Nanobody mutants against a DUF2087 domain-containing protein

Target, a DUF2087 domain-containing protein: MNDDIAHIDAEFRRRFTDETGRVATIPRKDVYRQALLRYATSRFEENRTYTEQEVNFILLDIVDDHAWLRRMLVDLGYLERSNDGRAYRRVPA

Starting nanobody, numbered sequentially along its chain: QLQLVESGGGLVQAGGSMRLSCAASRNIGFFVVGWHRQAPGKQRELVAKIQVQGTKYADSVKGRFTISRDNTKNTVYLQMNSLKVEDTAVYYCAATDPFHGQLYWGQGTQVTVSS

Predicted structure:
């Protein structure tokens, strides 16, 4: 694990998560947005396929704007979505 | 305020290999970067894409082309092996900042595959 990433992720959790683990304000800085994506990705099991509804429920535990977060996770390659849009998988690091 | 400069194109015999480079003017480690190509009389098509995690390829190049990234040099590469005449095109590098939605293009580099 890169020590810089671990430090950033620890700082992200300290500054941006509440006592329930929710992120009320999406970070403005890209380094913390990346940390949010890693944080969200950790809630998904590897080697498991999820429906979009299952993805949405997981992300709603973190943020109000789950659609934005889902799009970012797919766009940056942390999740992959099947061509028909019915299935999501966590992409291994 | 991102400049992309492609290099490495030129003339190559069919069956040969070539590596294209896309050098960015700043860190693009979290960008989605793709190589696109446009052959004469055809529409521009995605060839290969690299994300923070994972890569994707057009069916026509899968197994022959490899996209890779060196973030210490702010550079994305396209290794092209087993080149065919139909790979002849102008190749463009494109980079997208997914958080801000901005799309940047390079000027393109010509690849010509001769029989």
């Amino acid at each position: 694990m890169n020590d810089d990433i671990a430090h950033i992720d620890a700082e992200f959790r300290r500054r941006f998560t509440d006592e329930t683990g929710r992120v009320a304000t999406i970070p403005r800085k890209d380094v913390y947005r990346q940390a949010l994506l890693r944080y969200a990705t950790s809630r998904f099991e590897e080697n498991r396929t999820y429906t979009e509804q299952e993805v949405n429920f997981i992300l709603l535990d973190i943020v109000d704007d789950h659609a934005w977060l889902r799009r970012m996770l797919v766009d940056l390659g942390y999740l992959e979505r099947s061509n028909d849009g019915r299935a999501y998988r966590r992409v291994p690091a | 305020q991102l400049q992309l400069v492609e290099s490495g194109g030129g003339l190559v015999q069919a069956g040969g290999s070539m590596r294209l480079s896309c050098a960015a003017s700043r860190n693009i480690g979290f960008f989605v970067v793709g190589w696109h190509r446009q052959a004469p009389g055809k529409q521009r098509e995605l060839v290969a894409k690299i994300q923070v995690q994972g890569t994707k390829y057009a069916d026509s190049v899968k197994g022959r082309f490899t996209i890779s990234r060196d973030n210490t040099k702010n550079t994305v590469y396209l290794q092209m092996n087993s080149l065919k005449v139909e790979d002849t095109a102008v190749y463009y590098c494109a980079a997208t900042d997914p958080f801000h939605g901005q799309l940047y293009w390079g000027q393109g580099t010509q690849v010509t595959v001769s029989s």

All structures and outcomes described here were computed, and none was measured.

1. With H100N, predicted binding fell below that of the starting design, which served as the parent sequence. His100, in the binder's CDR3 loop, had only grazed target Asp30 and Arg33, and the asparagine mutant could not be placed reliably on the target. Such marginal contacts did not explain the loss, and histidine was retained.

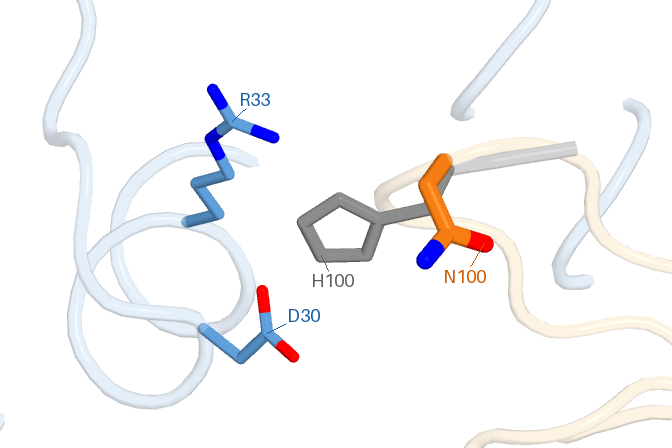
H100N laid onto the parent's pose, with the old side chain in gray, the new one in orange and target Asp30 and Arg33 in blue. Here and below, any dashes link polar atoms that lie close in one sampled model; the text follows the consensus of the predictions, so the two can differ.

2. Modelled binding by the V52L mutant trailed that of the parent sequence. In CDR2, Val52 had made a main-chain hydrogen bond with the backbone of target Leu76 and rested against both Leu76 and Tyr78. No dependable arrangement emerged with leucine, which is longer and branches farther from the backbone. The compact valine, which probably fitted this surface more closely, stayed.

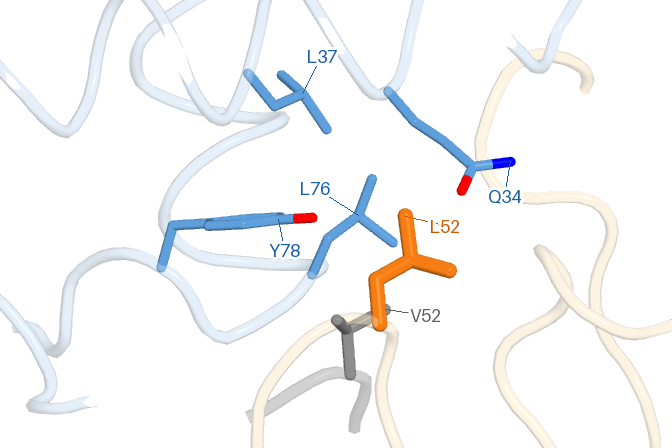
V52L beside target Gln34, Leu37, Leu76 and Tyr78.

3. In the V32A mutant, association with the target was predicted to be weaker than in the parent sequence. Val32 of CDR1 had merely brushed target Asp75, and the position of the alanine mutant on the target was uncertain. Removing two methyl groups may have deprived the neighbouring binder loops of support, although the contacts did not establish this. Valine was kept.

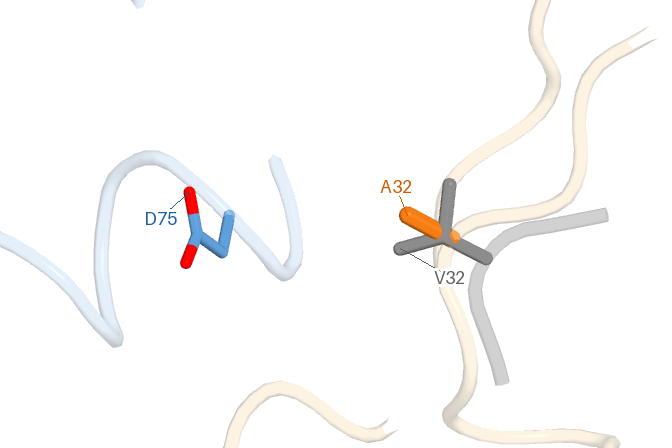
V32A beside target Asp75.

4. H100R counted as a gain in predicted binding, and the mutant became the parent sequence. Where the binder's histidine had scarcely reached target Asp30 and Arg33, arginine formed a salt bridge with Asp30. Arginine is longer than histidine and remains positively charged at neutral pH, so its reach and charge probably turned a glancing encounter into a useful pairing.

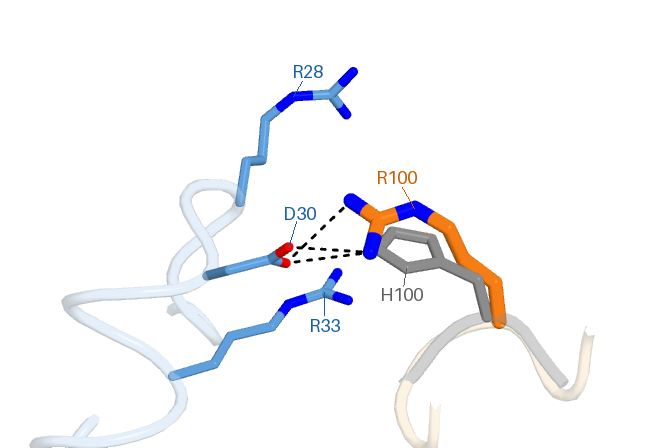
H100R with target Arg28, Asp30 and Arg33.

5. After Q51R, computed binding moved downward, and the parent sequence stood. Gln51 of CDR2 had hydrogen-bonded to the backbone of target Val74 and Asp75 while lying against Leu76 and Gly77. Arginine preserved the packing and the bond to Val74 but gave up the bond to Asp75. Binder Phe99 also lost contact with target Asp30, and either loss could have contributed.

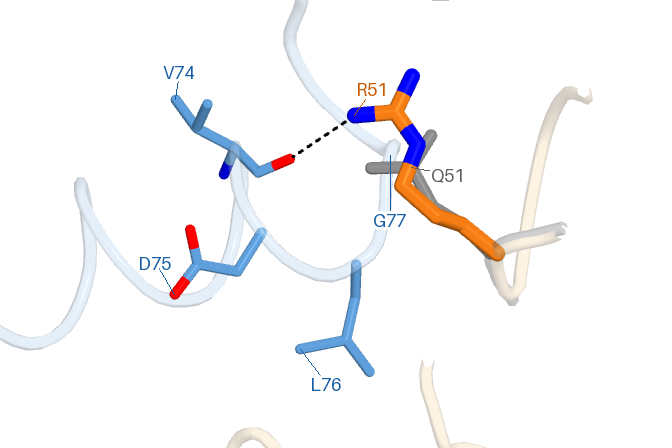
Q51R with target Val74, Asp75, Leu76 and Gly77.

6. Predicted binding by the Q51F mutant fell short of that of the parent sequence, which was retained. The phenyl ring lay against target Asp75, Leu76 and Gly77 but had no polar group to replace glutamine's hydrogen bonds. Binder Phe99 again parted from target Asp30. In this setting, the ring's packing apparently did not repay those losses.

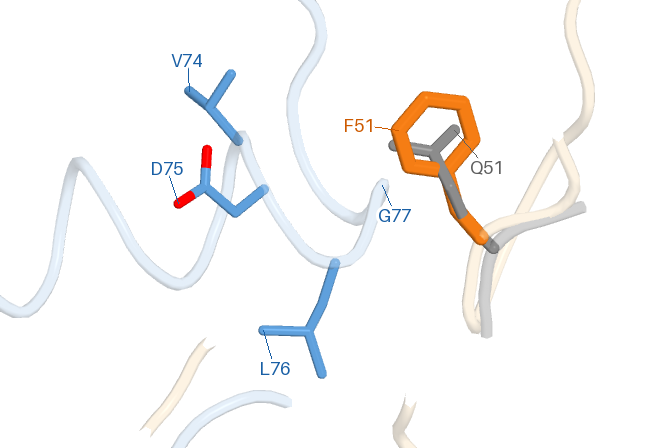
Q51F alongside target Val74, Asp75, Leu76 and Gly77.

7. In the F30R mutant, the modelled interaction was far weaker than in the parent sequence. Phe30 of the binder's CDR1 had leaned on target Asp30 and Gln34, and with arginine no trustworthy complex was obtained. Although the nearby aspartate offered an opposite charge, the result suggested that this helical surface was better served by a flat, nonpolar ring. Phenylalanine remained.

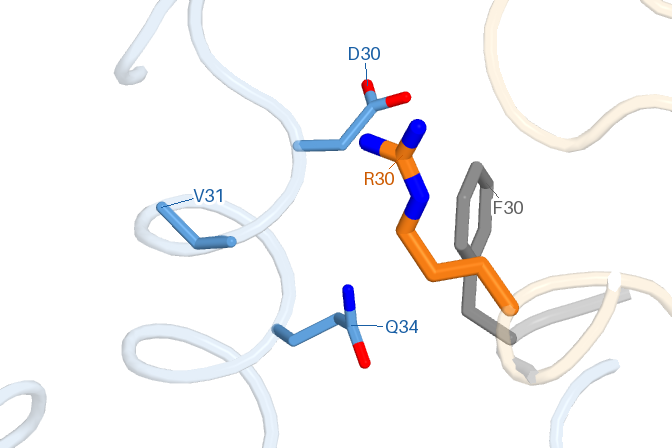
F30R superposed on the parent's pose, with target Asp30, Val31 and Gln34.

8. F30L+V52I+Q53L amounted to a large loss in predicted binding and was not carried forward. In the parent sequence, binder Phe30 had met target Asp30 and Gln34, while binder Val52 and Gln53 had both bonded through their main chains to target Leu76. Gln53 had also touched target Tyr78 and Ala93 and hydrogen-bonded to the backbone of Val91. The mutant had no reliable placement, and with CDR1 and CDR2 altered together, no single mutation could be blamed.

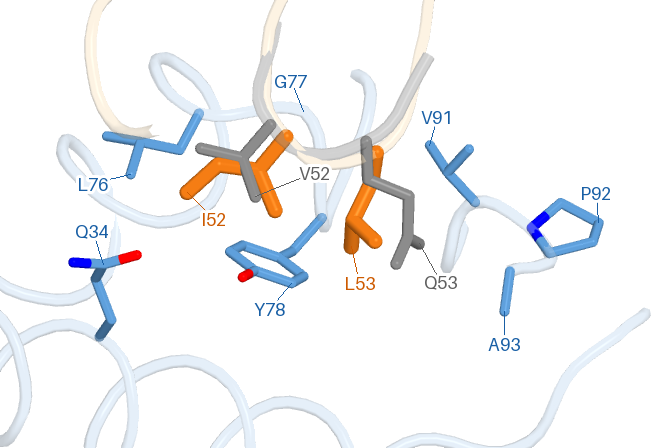
Q53L and V52I laid onto the parent's pose, near target residues including Leu76, Tyr78, Val91 and Ala93.

9. With P98S, computed binding moved upward, giving a new parent sequence. Pro98 of CDR3 had rested on target Leu76, whereas serine lay against Met72. Elsewhere, binder Phe30 gained contact with target Val31, and binder Val52 with target Gln34. Binder Phe99 reached target Trp68 while leaving Asp30 and Gln34. Proline restricts backbone geometry, so its replacement may have allowed the loop to settle more favorably against the target's helices.

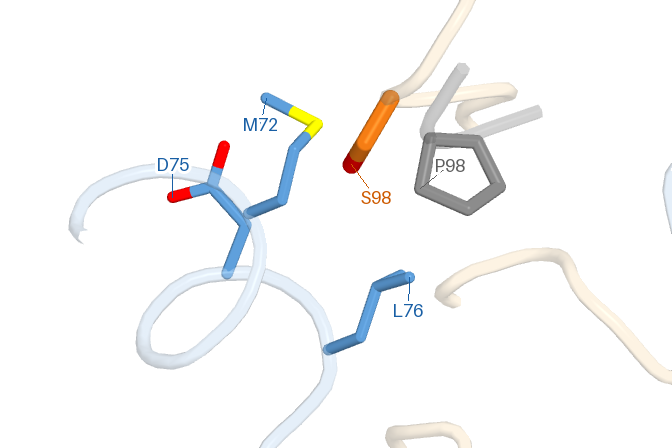
P98S with target Met72, Asp75 and Leu76.

10. When Q51F was made in the Ser98 background, predicted binding resembled that of the parent sequence, and the mutation was not adopted. The hydrogen bonds to target Val74 and Asp75 disappeared again, while packing against Leu76 and Gly77 persisted. This time binder Ser98 gained contact with target Leu76, and binder Phe99 recovered target Asp30 and Gln34. These additions may have offset the missing bonds, suggesting that the cost of a CDR2 mutation depended on the state of CDR3.

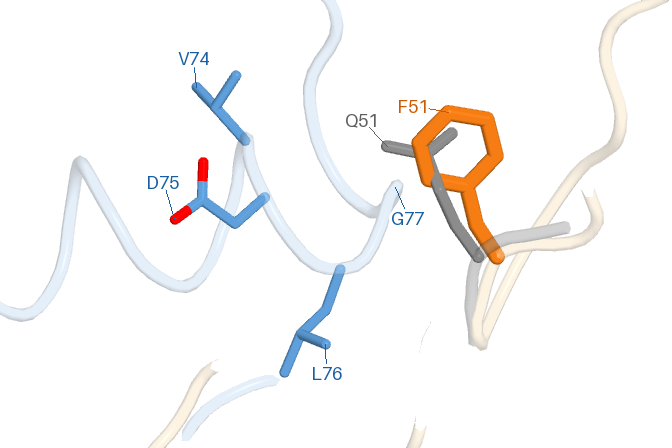
Q51F next to target Val74, Asp75, Leu76 and Gly77.

11. In the Q53W mutant, the hold on the target was predicted to be far weaker than in the parent sequence. Binder Gln53 had lain against target Tyr78 and hydrogen-bonded to the backbone at Leu76 and Val91. The tryptophan mutant could not be positioned with any certainty. Its bulky indole may have prevented the two main chains from approaching closely, and glutamine was left in place.

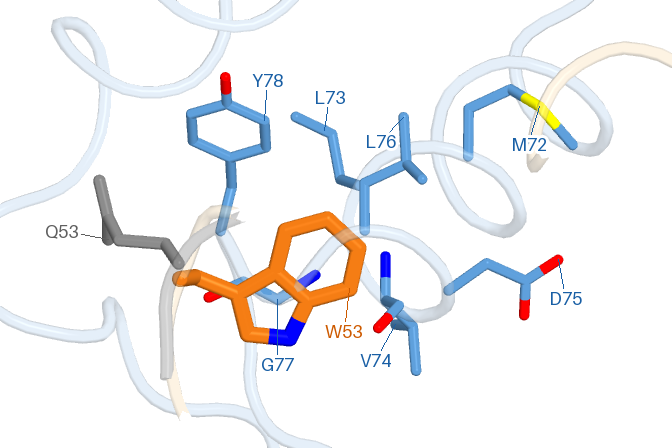
Q53W superposed on the parent's pose, with target residues Met72 through Tyr78.

12. F30Y+Q53L+S98Y was a setback for modelled binding and was set aside. Binder Tyr30 added a hydrogen bond to target Asp30 but lost contact with Val31. Binder Leu53 touched target Tyr78 and Val91 without either of glutamine's hydrogen bonds, and binder Tyr98 spread across target Met72, Asp75 and Leu76. The contacts of binder Val52 with target Gln34 and binder Phe99 with target Trp68 vanished, as did the close approach of binder Arg100 to the like-charged target Arg33. The effects of the individual mutations could not be separated.

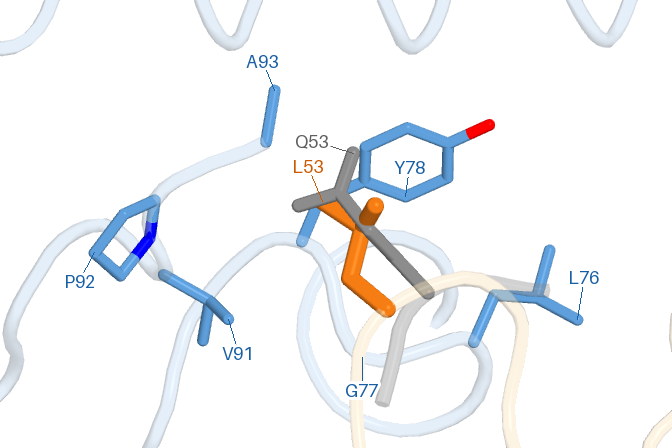
Q53L among target Leu76, Gly77, Tyr78, Val91, Pro92 and Ala93.

13. After R100Y, predicted binding dropped steeply from that of the parent sequence. Tyrosine lay against target Arg33 and hydrogen-bonded to it, but the salt bridge to Asp30 was gone, as was the contact between binder Val52 and target Gln34. The salt bridge thus appeared to be worth more than these new contacts, even though it brought a positive charge close to Arg33. The binder kept Arg100.

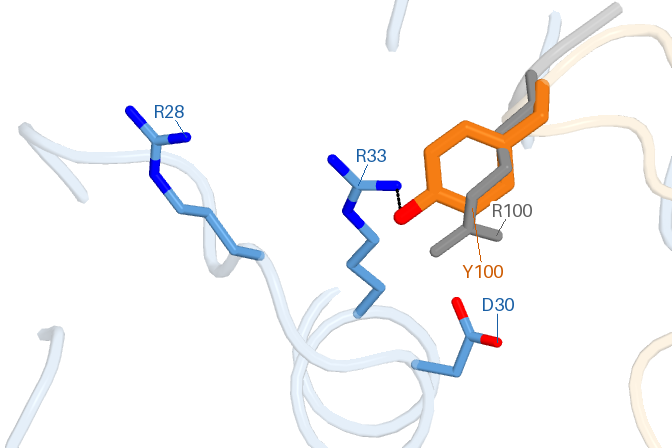
R100Y with target Arg28, Asp30 and Arg33.

14. Computed binding by the Q51F+Q53V+L103E mutant surpassed that of the parent sequence, and all three mutations were carried forward. Binder Phe51 covered target Leu76 and Gly77 without glutamine's hydrogen bonds. Binder Val53 preserved the main-chain bond to target Leu76 and the contact with Tyr78, and replaced the hydrogen bond to Val91 with nonpolar packing. Position 103 of CDR3 made no lasting target contact as either leucine or glutamate. Binder Ser98 and Phe99 gained target Leu76 and Gln34, respectively, while binder Val52 lost Gln34. Q51F alone had been neutral in this background, but the gain could not be assigned to either of the other mutations individually.

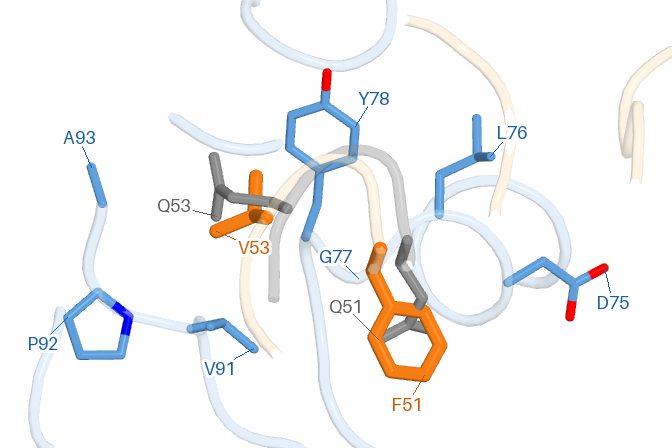
Q53V and Q51F with target residues including Leu76, Gly77, Tyr78 and Val91.

15. With V53Y, modelled binding declined relative to the new parent sequence, which was retained. Tyrosine maintained contact with target Tyr78 and Val91 and extended to Ala93, but the main-chain hydrogen bond to Leu76 was lost. Accommodating the ring probably displaced the CDR2 backbone, at a cost that the wider packing did not recover.

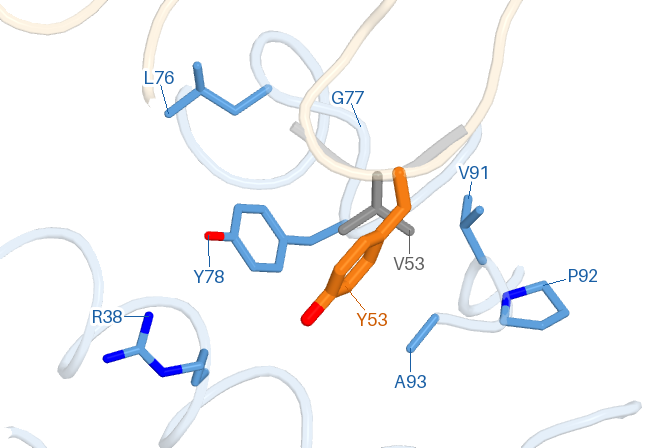
V53Y near target residues including Leu76, Tyr78, Val91 and Ala93.

16. S98M brought a large loss in predicted binding, and serine was kept. Binder Ser98 had touched target Leu76, and methionine held that contact while adding Asp75, so the contacts alone did not account for the size of the decline. A long, nonpolar side chain may have crowded the loop or shielded the aspartate from water without offering it a polar partner.

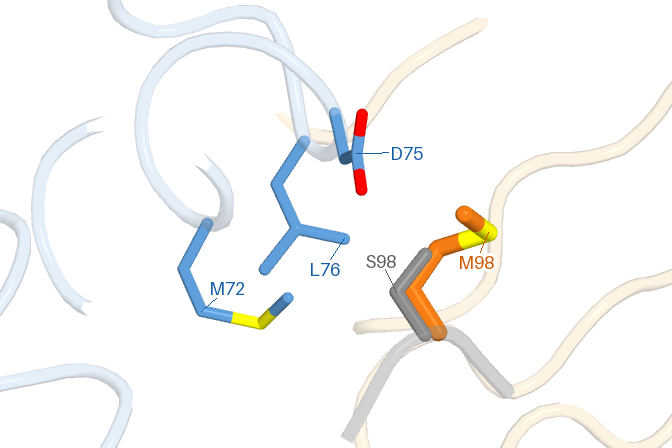
S98M with target Met72, Asp75 and Leu76.

17. After V53L, computed binding moved downward, leaving the parent sequence unchanged. Leucine stayed against target Tyr78 but exchanged Val91 for Ala93 and lost the main-chain bond to Leu76. Binder Phe99 also lost contact with target Gln34. Because valine and leucine are both nonpolar, the difference pointed to length and branching as the features that mattered here.

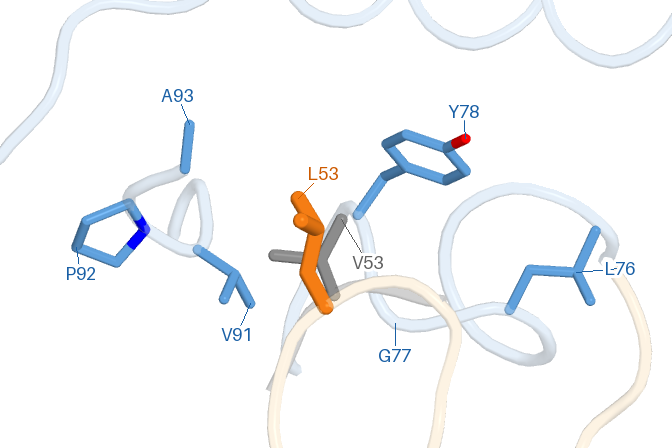
V53L among target Leu76, Gly77, Tyr78, Val91, Pro92 and Ala93.

The best design overall was mutant 14, which differed from the starting nanobody by Q51F+Q53V+P98S+H100R+L103E. It was predicted to bind far better than the start, and its interface was modelled with confidence.

Final sequence: QLQLVESGGGLVQAGGSMRLSCAASRNIGFFVVGWHRQAPGKQRELVAKIFVVGTKYADSVKGRFTISRDNTKNTVYLQMNSLKVEDTAVYYCAATDSFRGQEYWGQGTQVTVSS

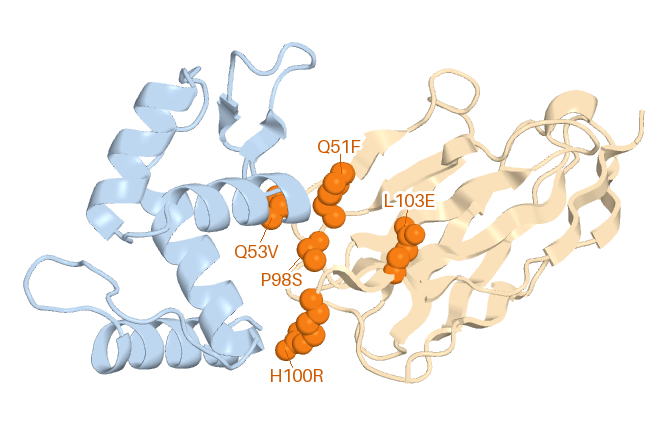
The whole final complex, with the target in pale blue, the binder in pale orange and the side chains that differ from the start as orange spheres.

The predictions favored a binder whose CDR2 main chain bonded to target Leu76, with compact valines at binder positions 52 and 53 covering target Leu76, Tyr78 and Val91 between them. Binder position 51, over target Leu76 and Gly77, accepted glutamine or, once Ser98 was present, phenylalanine. In CDR1, the preferred residues were phenylalanine at 30, against target Asp30, Val31 and Gln34, and valine at 32, against target Leu76. CDR3 did best with a small serine at 98 and an arginine at 100 paired with target Asp30. Between them, binder Phe99 spanned target Arg33, Gln34, Leu37, Trp68, Met72 and Leu76 and appeared to be an aromatic anchor, although it was never varied.

On the binder, the predictions argued against arginine at 30 or 51, alanine at 32, leucine at 52, leucine or aromatic rings at 53, proline or methionine at 98, and asparagine or tyrosine at 100. In general, they favored preserving the backbone pairing at target Leu76 and the salt bridge to target Asp30 over adding side-chain contacts at their expense.